# Mutations in a minibinder against anhydro-N-acetylmuramic acid kinase

The target, anhydro-N-acetylmuramic acid kinase from Alphaproteobacteria (possibly one domain of it): MQTIILECGSVRLVPFMPTDIHLVKDLHSDPYGNRCTEYSTNCTVVDAEELVRSAQQNQDDLGFAKWKAVSSDGAFLGWAGFTPVSETSEISLNYCLRLDVLDQDPDLPKRLCAALSDWFFENTYFSHLVAVVRTDNRTMREVVKGNGFYHRESKVIEGMQADVFQLLSPSMQSYLMSA

The starting binder, 94 residues long: MRALEEVIEGYRRAKAEIVESGNLSADEARRLIERFHARLKERVGIDNEDALEHFVDNLEAVSGFGDERRRLEAIGILNDFLVFPEELLRRRRQ

Predicted starting complex, target first:
């Protein structure tokens, strides 16, 4: 039984295990566009192994990472969580959910992002969070904007055109209001 | 406008030096934030003591070397300090 990091309704986020590599490979083999927010455009077995290994390392080193998303019945839904942006050391929120999950619950990404944002500001000393979104990923752009992220800049990251969106912690927003 | 740009750029350079050196200390980070808060107040008229106290308290809470999470949080606090002045500059450049 895996430790539950966060619950969002019936969705549970849990740490990845090495046995999850093929779940990730299958997930990322779908040509579905909003999964590509992580700058990868191709997914091989090696790419899936690296995602799982990196997530396990980040969980061990940082206490936050990409986490496997499962239903209360244990069904694999995808993943969601956080990754450091190597260039800035900012923390980026991201998710990748199965297409059939999104079809049956189109609002899940918005609820999941809200739950993740709340967890992040409650469990860390960061006062802002980013979302690095491919410019062609309209779906994710609308999800993060709907959660209060605002556009900060557009840039090329590892050969990909991306928009960087930013969300401020409640305390940071309070300081901006008083300024 | 020129004063705000100069303060922001000075902060970015000083922050980059501390981060790139690999010798990030809580004292160095705190002094950087305090110095540039004073410059924002003096040169630009931005004075938010509650935000300064928040950032300094967070730096003291995460101070230390060796723990990767604590290092990332310290860099994050240095990034957090810059959010408001950069947003103000962005709006003025519209």
């Amino acid at each position: 039984m895996q430790t539950i990091i966060l619950e969002c309704g019936s969705v549970r986020l849990v740490p990845f295990m090495p046995t999850d590599i093929h779940l990730v490979k299958d997930l990322h083999s779908d040509p579905y566009g909003n999964r590509c927010t992580e700058y990868s455009t191709n997914c091989t077995v090696v790419d899936a192994e690296e995602l799982v290994r990196s997530a396990q390392q980040n969980q061990d080193d940082l206490g936050f990472a990409k986490w496997k998303a499962v239903s209360s019945d244990g069904a694999f839904l995808g993943w969601a969580g956080f990754t450091p942006v190597s260039e800035t050391s900012e923390i980026s929120l991201n998710y990748c959910l199965r297409l059939d999950v999104l079809d049956q619950d189109p609002d899940l990404p918005k609820r999941l992002c809200a739950a993740l944002s709340d967890w992040f500001f409650e469990n860390t000393y960061f006062s802002h969070l980013v979302a690095v979104v491919r410019t062609d990923n309209r779906t994710m752009r609308e999800v993060v904007k709907g959660n209060g992220f605002y556009h900060r800049e557009s840039k090329v990251i590892e050969g990909m055109q991306a928009d960087v969106f930013q969300l401020l912690s409640p305390s940071m927003q309070s300081y901006l209001m008083s300024a | 406008m020129r004063a705000l740009e100069e303060v922001i750029e000075g902060y970015r350079r000083a922050k980059a030096e501390i981060v790139e050196s690999g010798n990030l200390s809580a004292d160095e980070a705190r002094r950087l934030i305090e110095r540039f808060h004073a410059r924002l107040k003096e040169r630009v008229g931005i004075d938010n003591e509650d935000a300064l106290e928040h950032f300094v308290d967070n730096l003291e809470a995460v101070s230390g070397f060796g723990d990767e999470r604590r290092r990332l949080e310290a860099i994050g606090i240095l990034n957090d300090f810059l959010v408001f002045p950069e947003e103000l500059l962005r709006r003025r450049r519209q």

The site centred on target residues Y125, F126, S127 and H128, where a loop runs into a strand. It also included a target patch around L62 and S89, and a target helix carrying M172, Y175 and L176. The binder met this surface mainly with helices 3 and 4.

All structures and binding outcomes here were predicted in silico, and none was measured. Each mutant was made from the working design, the best sequence up to that point, and compared with it.

## A51E, E68P and E73D

The binder was changed by A51E, E68P and E73D, and predicted binding was severely impaired. Position 51 still lay against target Y175, but P68 lost the contact with target L62. E73 had packed along target T124 to F126 and hydrogen-bonded to the Y125 backbone, whereas the shorter aspartate only grazed Y125. Proline may also have strained helix 4, though no mutation could be blamed individually.

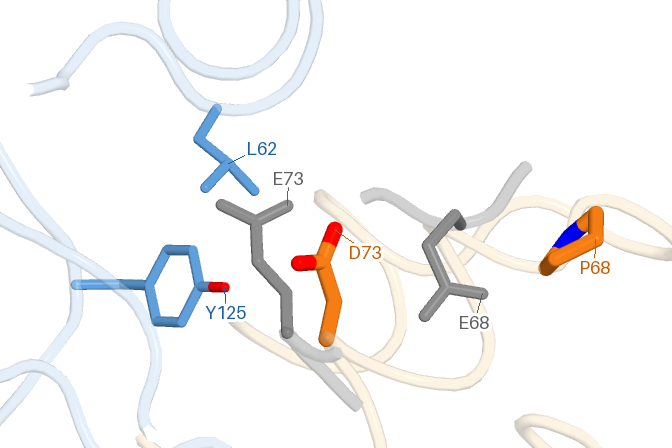
E73D and E68P near target L62 and Y125, with the old binder overlaid on the new pose, old side chains gray, new ones orange and target residues blue. Only one of the repeated predictions is pictured each time, with dashes for its possible hydrogen bonds; a bond that most other predictions lack is treated as absent in the text.

## E68V, I77F and D80Y

Applied to the working design, E68V, I77F and D80Y strongly disfavored predicted binding. The mutant could not be placed reliably on the target. D80 had hydrogen-bonded to target S127 and H128, so a bulky tyrosine there was one plausible cause.

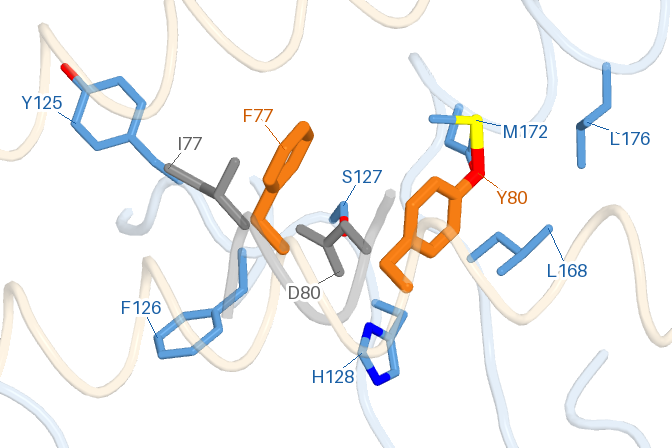
D80Y and I77F with target Y125 to H128.

## R69K, L72F and I75Q

The R69K, L72F and I75Q mutant, modelled with the target, was seemingly a weaker binder. F72 added contacts with target I91 and F126, and Q75 hydrogen-bonded to target S89. However, K69 lost arginine's bond to the target N123 backbone, and binder E73 came away from target Y125 and F126. These losses may have outweighed the gains.

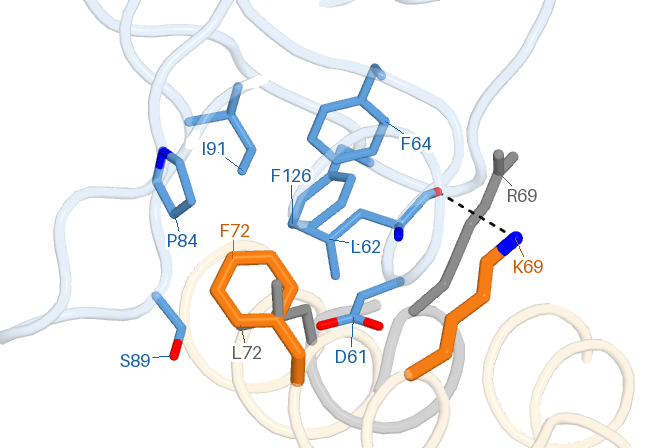
L72F and R69K among target L62, F64, S89, I91 and F126.

## D27E

D27E, when placed in the working design, left predicted binding about where it was and was not kept. On helix 2, neither acidic side chain made lasting contact with the target.

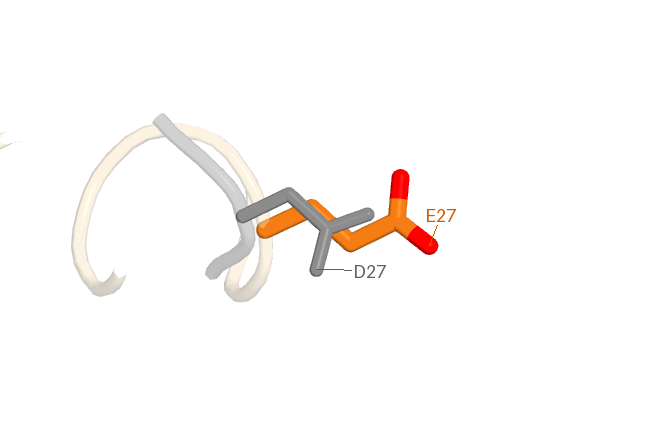
D27E, with no target residue near enough to draw.

## I75T

I75T seemed to diminish predicted affinity. Isoleucine on helix 4 had rested against target S89, which the smaller, more polar threonine scarcely reached. That modest patch of packing probably mattered.

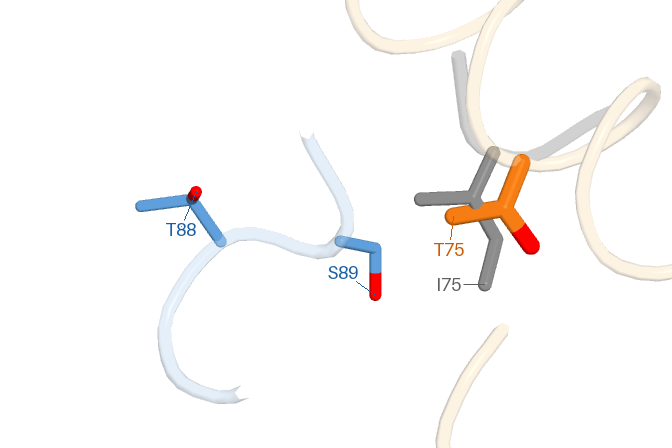
I75T beside target T88 and S89.

## N48T, V83F and E87V

The binder received N48T, V83F and E87V, and a large drop in predicted binding followed. No dependable bound structure emerged. Previously, N48 in a binder loop had hydrogen-bonded to target Y175 and S178, V83 had nestled among target H128, Q166, L168 and M172, and E87 had met target Y150. Crowding by phenylalanine or loss of the polar side chains could each have contributed.

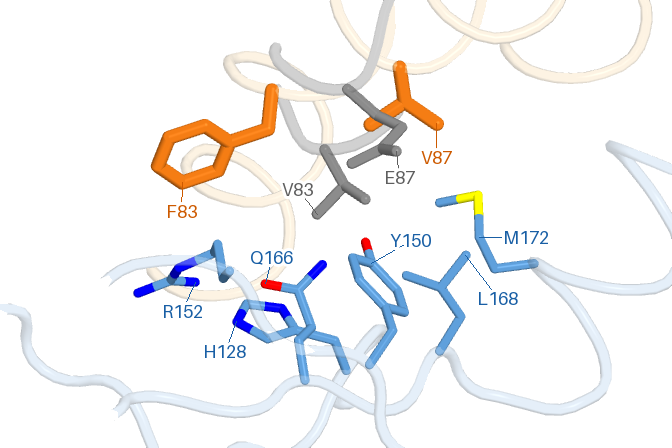
V83F and E87V with target H128, Y150, Q166, L168 and M172.

## I75R, D80G and V83L

Applied together, I75R, D80G and V83L disfavored predicted binding. R75 still met target S89, and L83 retained target H128 and L168, but G80 lost the hydrogen bonds to target S127 and H128. Glycine also tends to loosen helices, making it a likely but unproven cause.

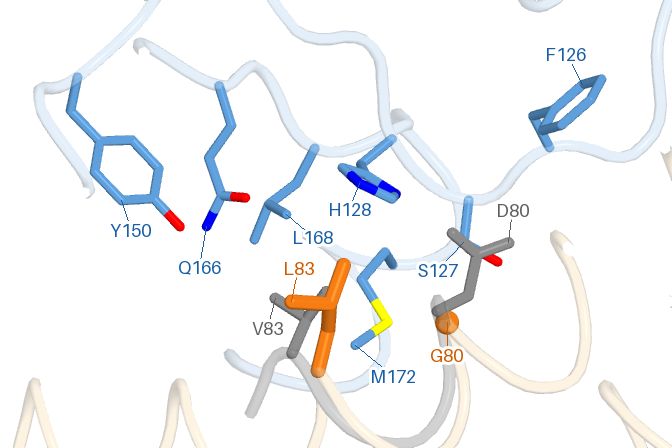
V83L and D80G near target S127, H128, L168 and M172.

## D67E

The D67E mutant, modelled in the complex, was seemingly a stronger binder and became the working design. Neither residue at this helix 4 position held a steady target contact. Elsewhere, binder F84 gained target Y175, while binder E73 and V83 lost packing with target Y125 and M172, respectively. The contacts did not explain the gain, though glutamate's greater preference for helices might.

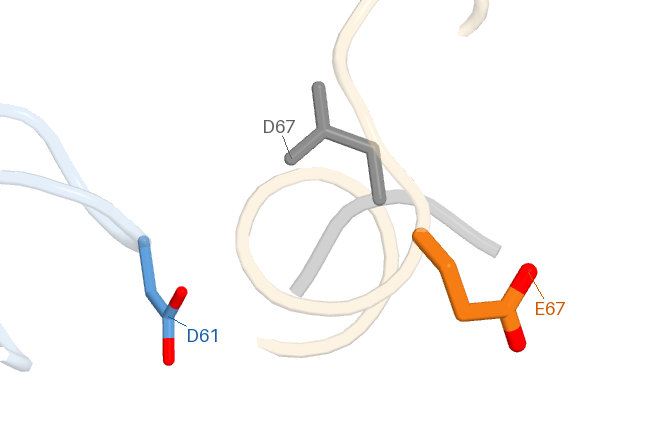
D67E with target D61.

## E73T

E73T, placed in the working design, shifted predicted binding favorably and was carried forward with D67E. Threonine stayed against target F126 but gave up target T124 and the bond to the Y125 backbone. Binder R69 also lost its bond to target N123. The gain thus came with fewer contacts, perhaps because an uncharged side chain is easier to bury beside an aromatic ring.

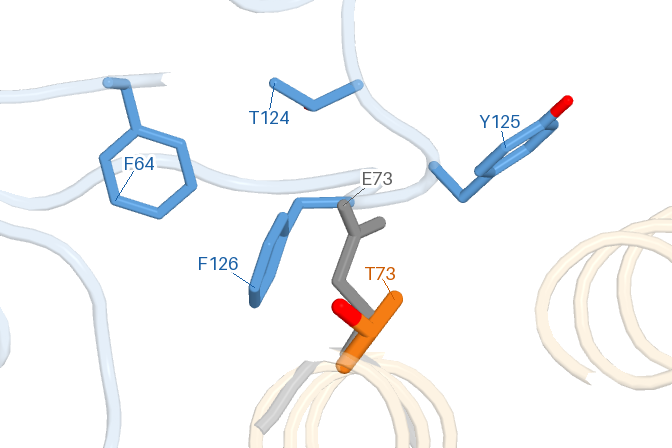
E73T among target F64, T124, Y125 and F126.

## I77R

I77R appeared to lower predicted affinity. Isoleucine on helix 4 had only brushed target Y125, whereas arginine packed against it and hydrogen-bonded to its backbone and to target S127. Meanwhile, binder N58 lost its own bond to that backbone, and binder T73 left target F126. Arginine may have displaced interactions worth more than those it supplied.

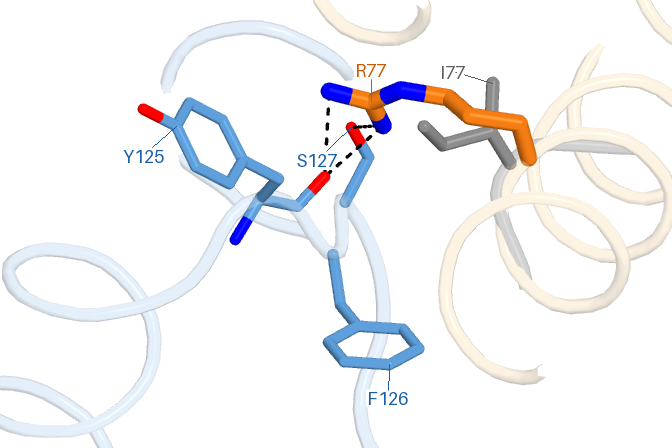
I77R beside target Y125, F126 and S127.

## M1S, F65M and P85M

The binder was changed by M1S, F65M and P85M. Predicted binding was enhanced, and all three joined the working design. Only loop position 65 touched the target, with methionine lying against target Y125 as phenylalanine had. Replacing proline at 85 may have steadied helix 4, but the mutations were not tested separately.

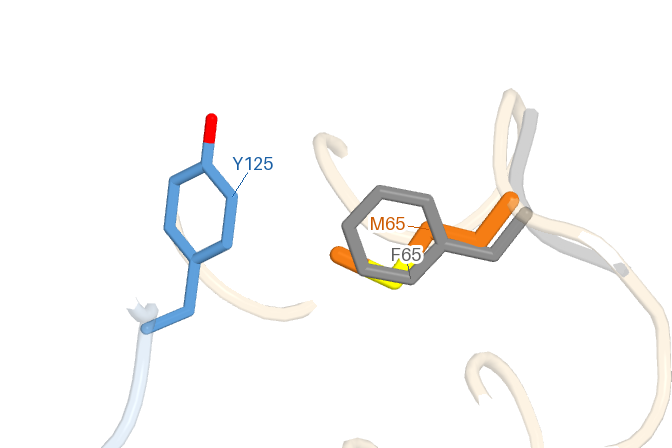
F65M beside target Y125.

## F55L

Applied to the working design, F55L was roughly neutral for predicted binding and was not adopted. Phenylalanine on helix 3 had leaned on target M172, while leucine merely skimmed target S127. The ring's contact appeared dispensable.

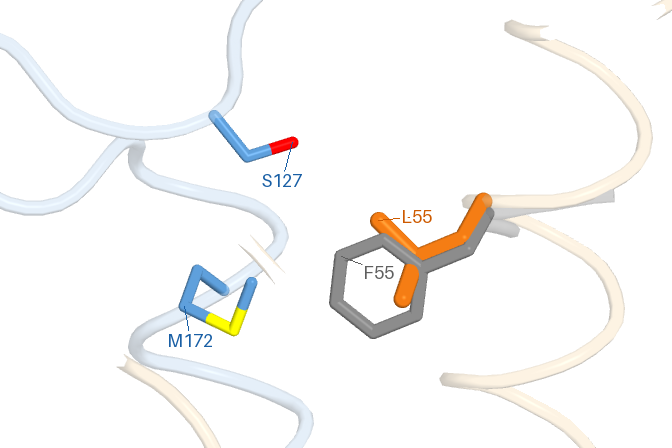
F55L with target S127 and M172.

## D80N, F84L and R91Y

Modelled with the target, the D80N, F84L and R91Y mutant looked like a weaker binder. N80 still hydrogen-bonded to target S127 and H128, but no longer to the H128 backbone. L84 lost target Y175, and Y91 kept target L176. Asparagine replaces a charged acceptor oxygen with a donor group, which may have suited this stretch of backbone less well.

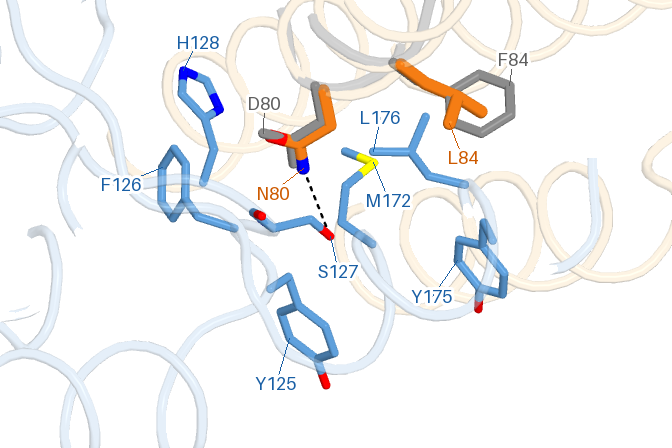
D80N and F84L near target S127, H128, M172, Y175 and L176.

## F84L

F84L, when placed alone in the working design, left predicted binding essentially unchanged and was not retained. Leucine on helix 4 kept the hydrophobic contacts with target M172 and L176 while losing Y175. This pointed to D80N, R91Y or the combination as the source of the preceding decline.

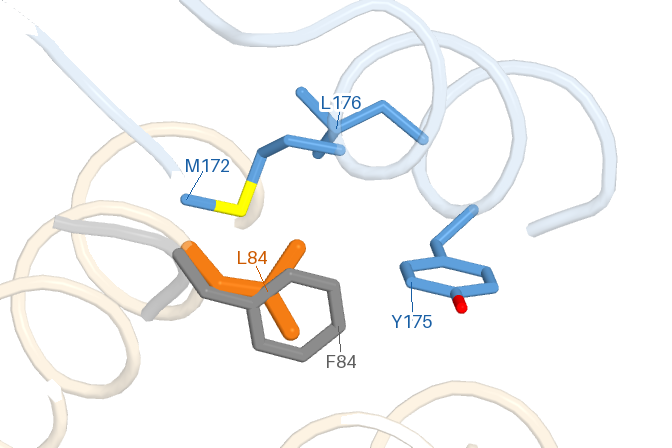
F84L with target M172, Y175 and L176.

## R30I, D50E and R91L

R30I, D50E and R91L seemed to leave predicted affinity intact, and the working design stayed as it was. Position 30 on helix 2 remained out of steady contact, and E50 on helix 3 met target Y175 as aspartate had. L91 hardly reached target L176, suggesting that arginine's packing there contributed little.

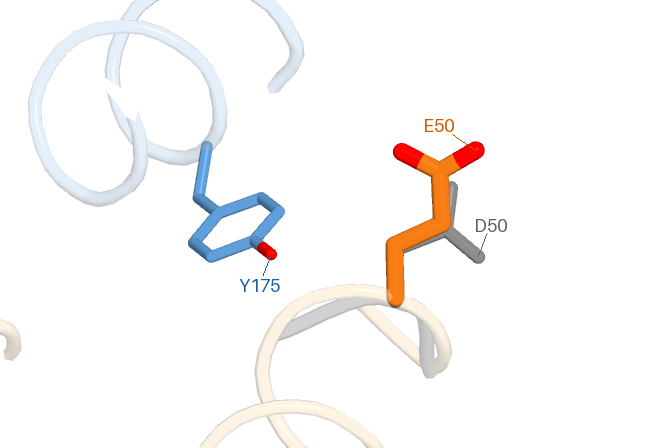
D50E beside target Y175.

## A61M, D80N and R91E

The binder received A61M, D80N and R91E, and predicted binding fell sharply. M61 on helix 3 stayed against target Y125, but E91 nearly lost target L176. N80 bonded to target Y125 and S127 and let go of H128, while binder H54 and N58 lost their bonds to that same target loop. Disruption of this polar network was a plausible explanation.

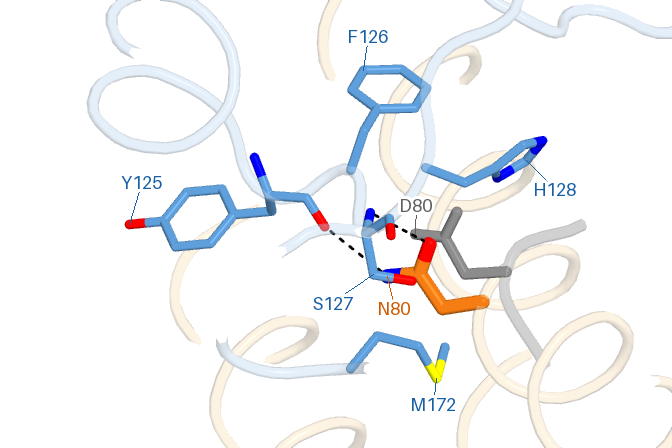
D80N with target Y125 to H128 and M172.

## L72V

Applied to the working design, L72V made little difference to predicted binding and was not kept. Leucine on helix 4 had touched target L62, P84, S89 and I91, whereas valine reached only L62. Filling more of this patch apparently added little.

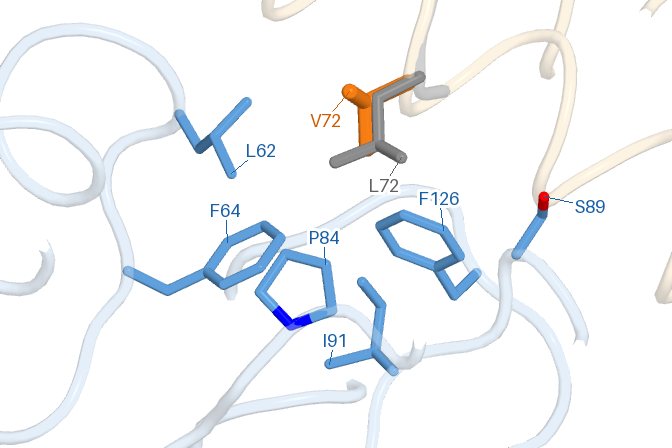
L72V among target L62, P84, S89 and I91.

## G76P, D80N and R91M

The G76P, D80N and R91M mutant, modelled in the complex, was seemingly a much weaker binder. P76 pressed on target F126, which glycine had only grazed, and M91 kept target L176. N80 again lost target H128, and binder H54 and N58 again lost their hydrogen bonds. Proline within helix 4 may have added backbone distortion to these losses.

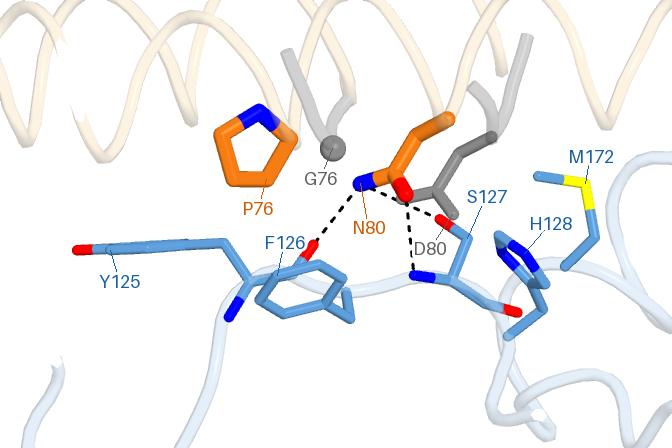
D80N and G76P near target Y125 to H128 and M172.

## The final design: M1S, F65M, D67E, E73T and P85M

The best design overall carried these five mutations. It was predicted to bind far better than the starting binder, and its interface was modelled with confidence.

Final sequence: SRALEEVIEGYRRAKAEIVESGNLSADEARRLIERFHARLKERVGIDNEDALEHFVDNLEAVSGMGEERRRLTAIGILNDFLVFMEELLRRRRQ

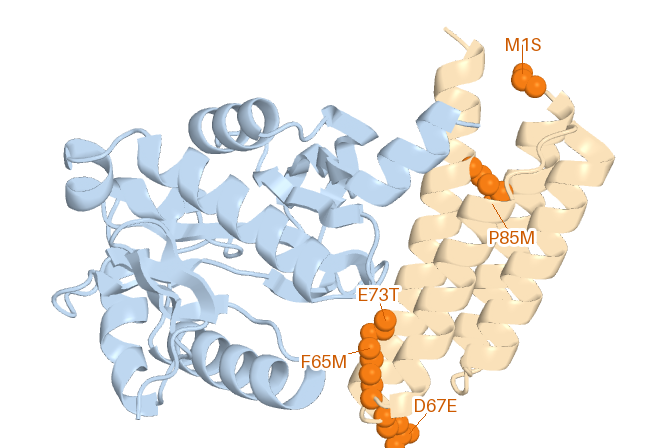
The whole final complex, with the target pale blue, the binder pale orange and side chains that differ from the start as orange spheres.

## What the predictions favored against this target

The predictions favored a polar centre, with binder D80 hydrogen-bonding to target S127 and H128, supported by binder H54 on target S127 and binder N58 on the target Y125 backbone. Every mutant that replaced D80 fared worse, even with asparagine, although each also carried other mutations. Nearby, small, uncharged threonine was preferred to glutamate at binder position 73, and isoleucine to threonine at 75, opposite target S89.

Hydrophobic contacts flanked this centre. Binder L72 met the target L62 patch alongside binder R69, V83 met target H128, and F84 met target M172 and L176. Smaller hydrophobic side chains were tolerated individually at binder positions 55, 72 and 84. Glutamate at 67 and the combination of S1, M65 and M85 were also favored, possibly through the binder's own fold.

The predictions argued against arginine at binder position 77 and, less certainly because the mutations came in groups, against prolines in helix 4 and larger side chains at 83. Above all, they favored preserving the hydrogen-bond network of binder H54, N58 and D80 over adding contacts at its expense.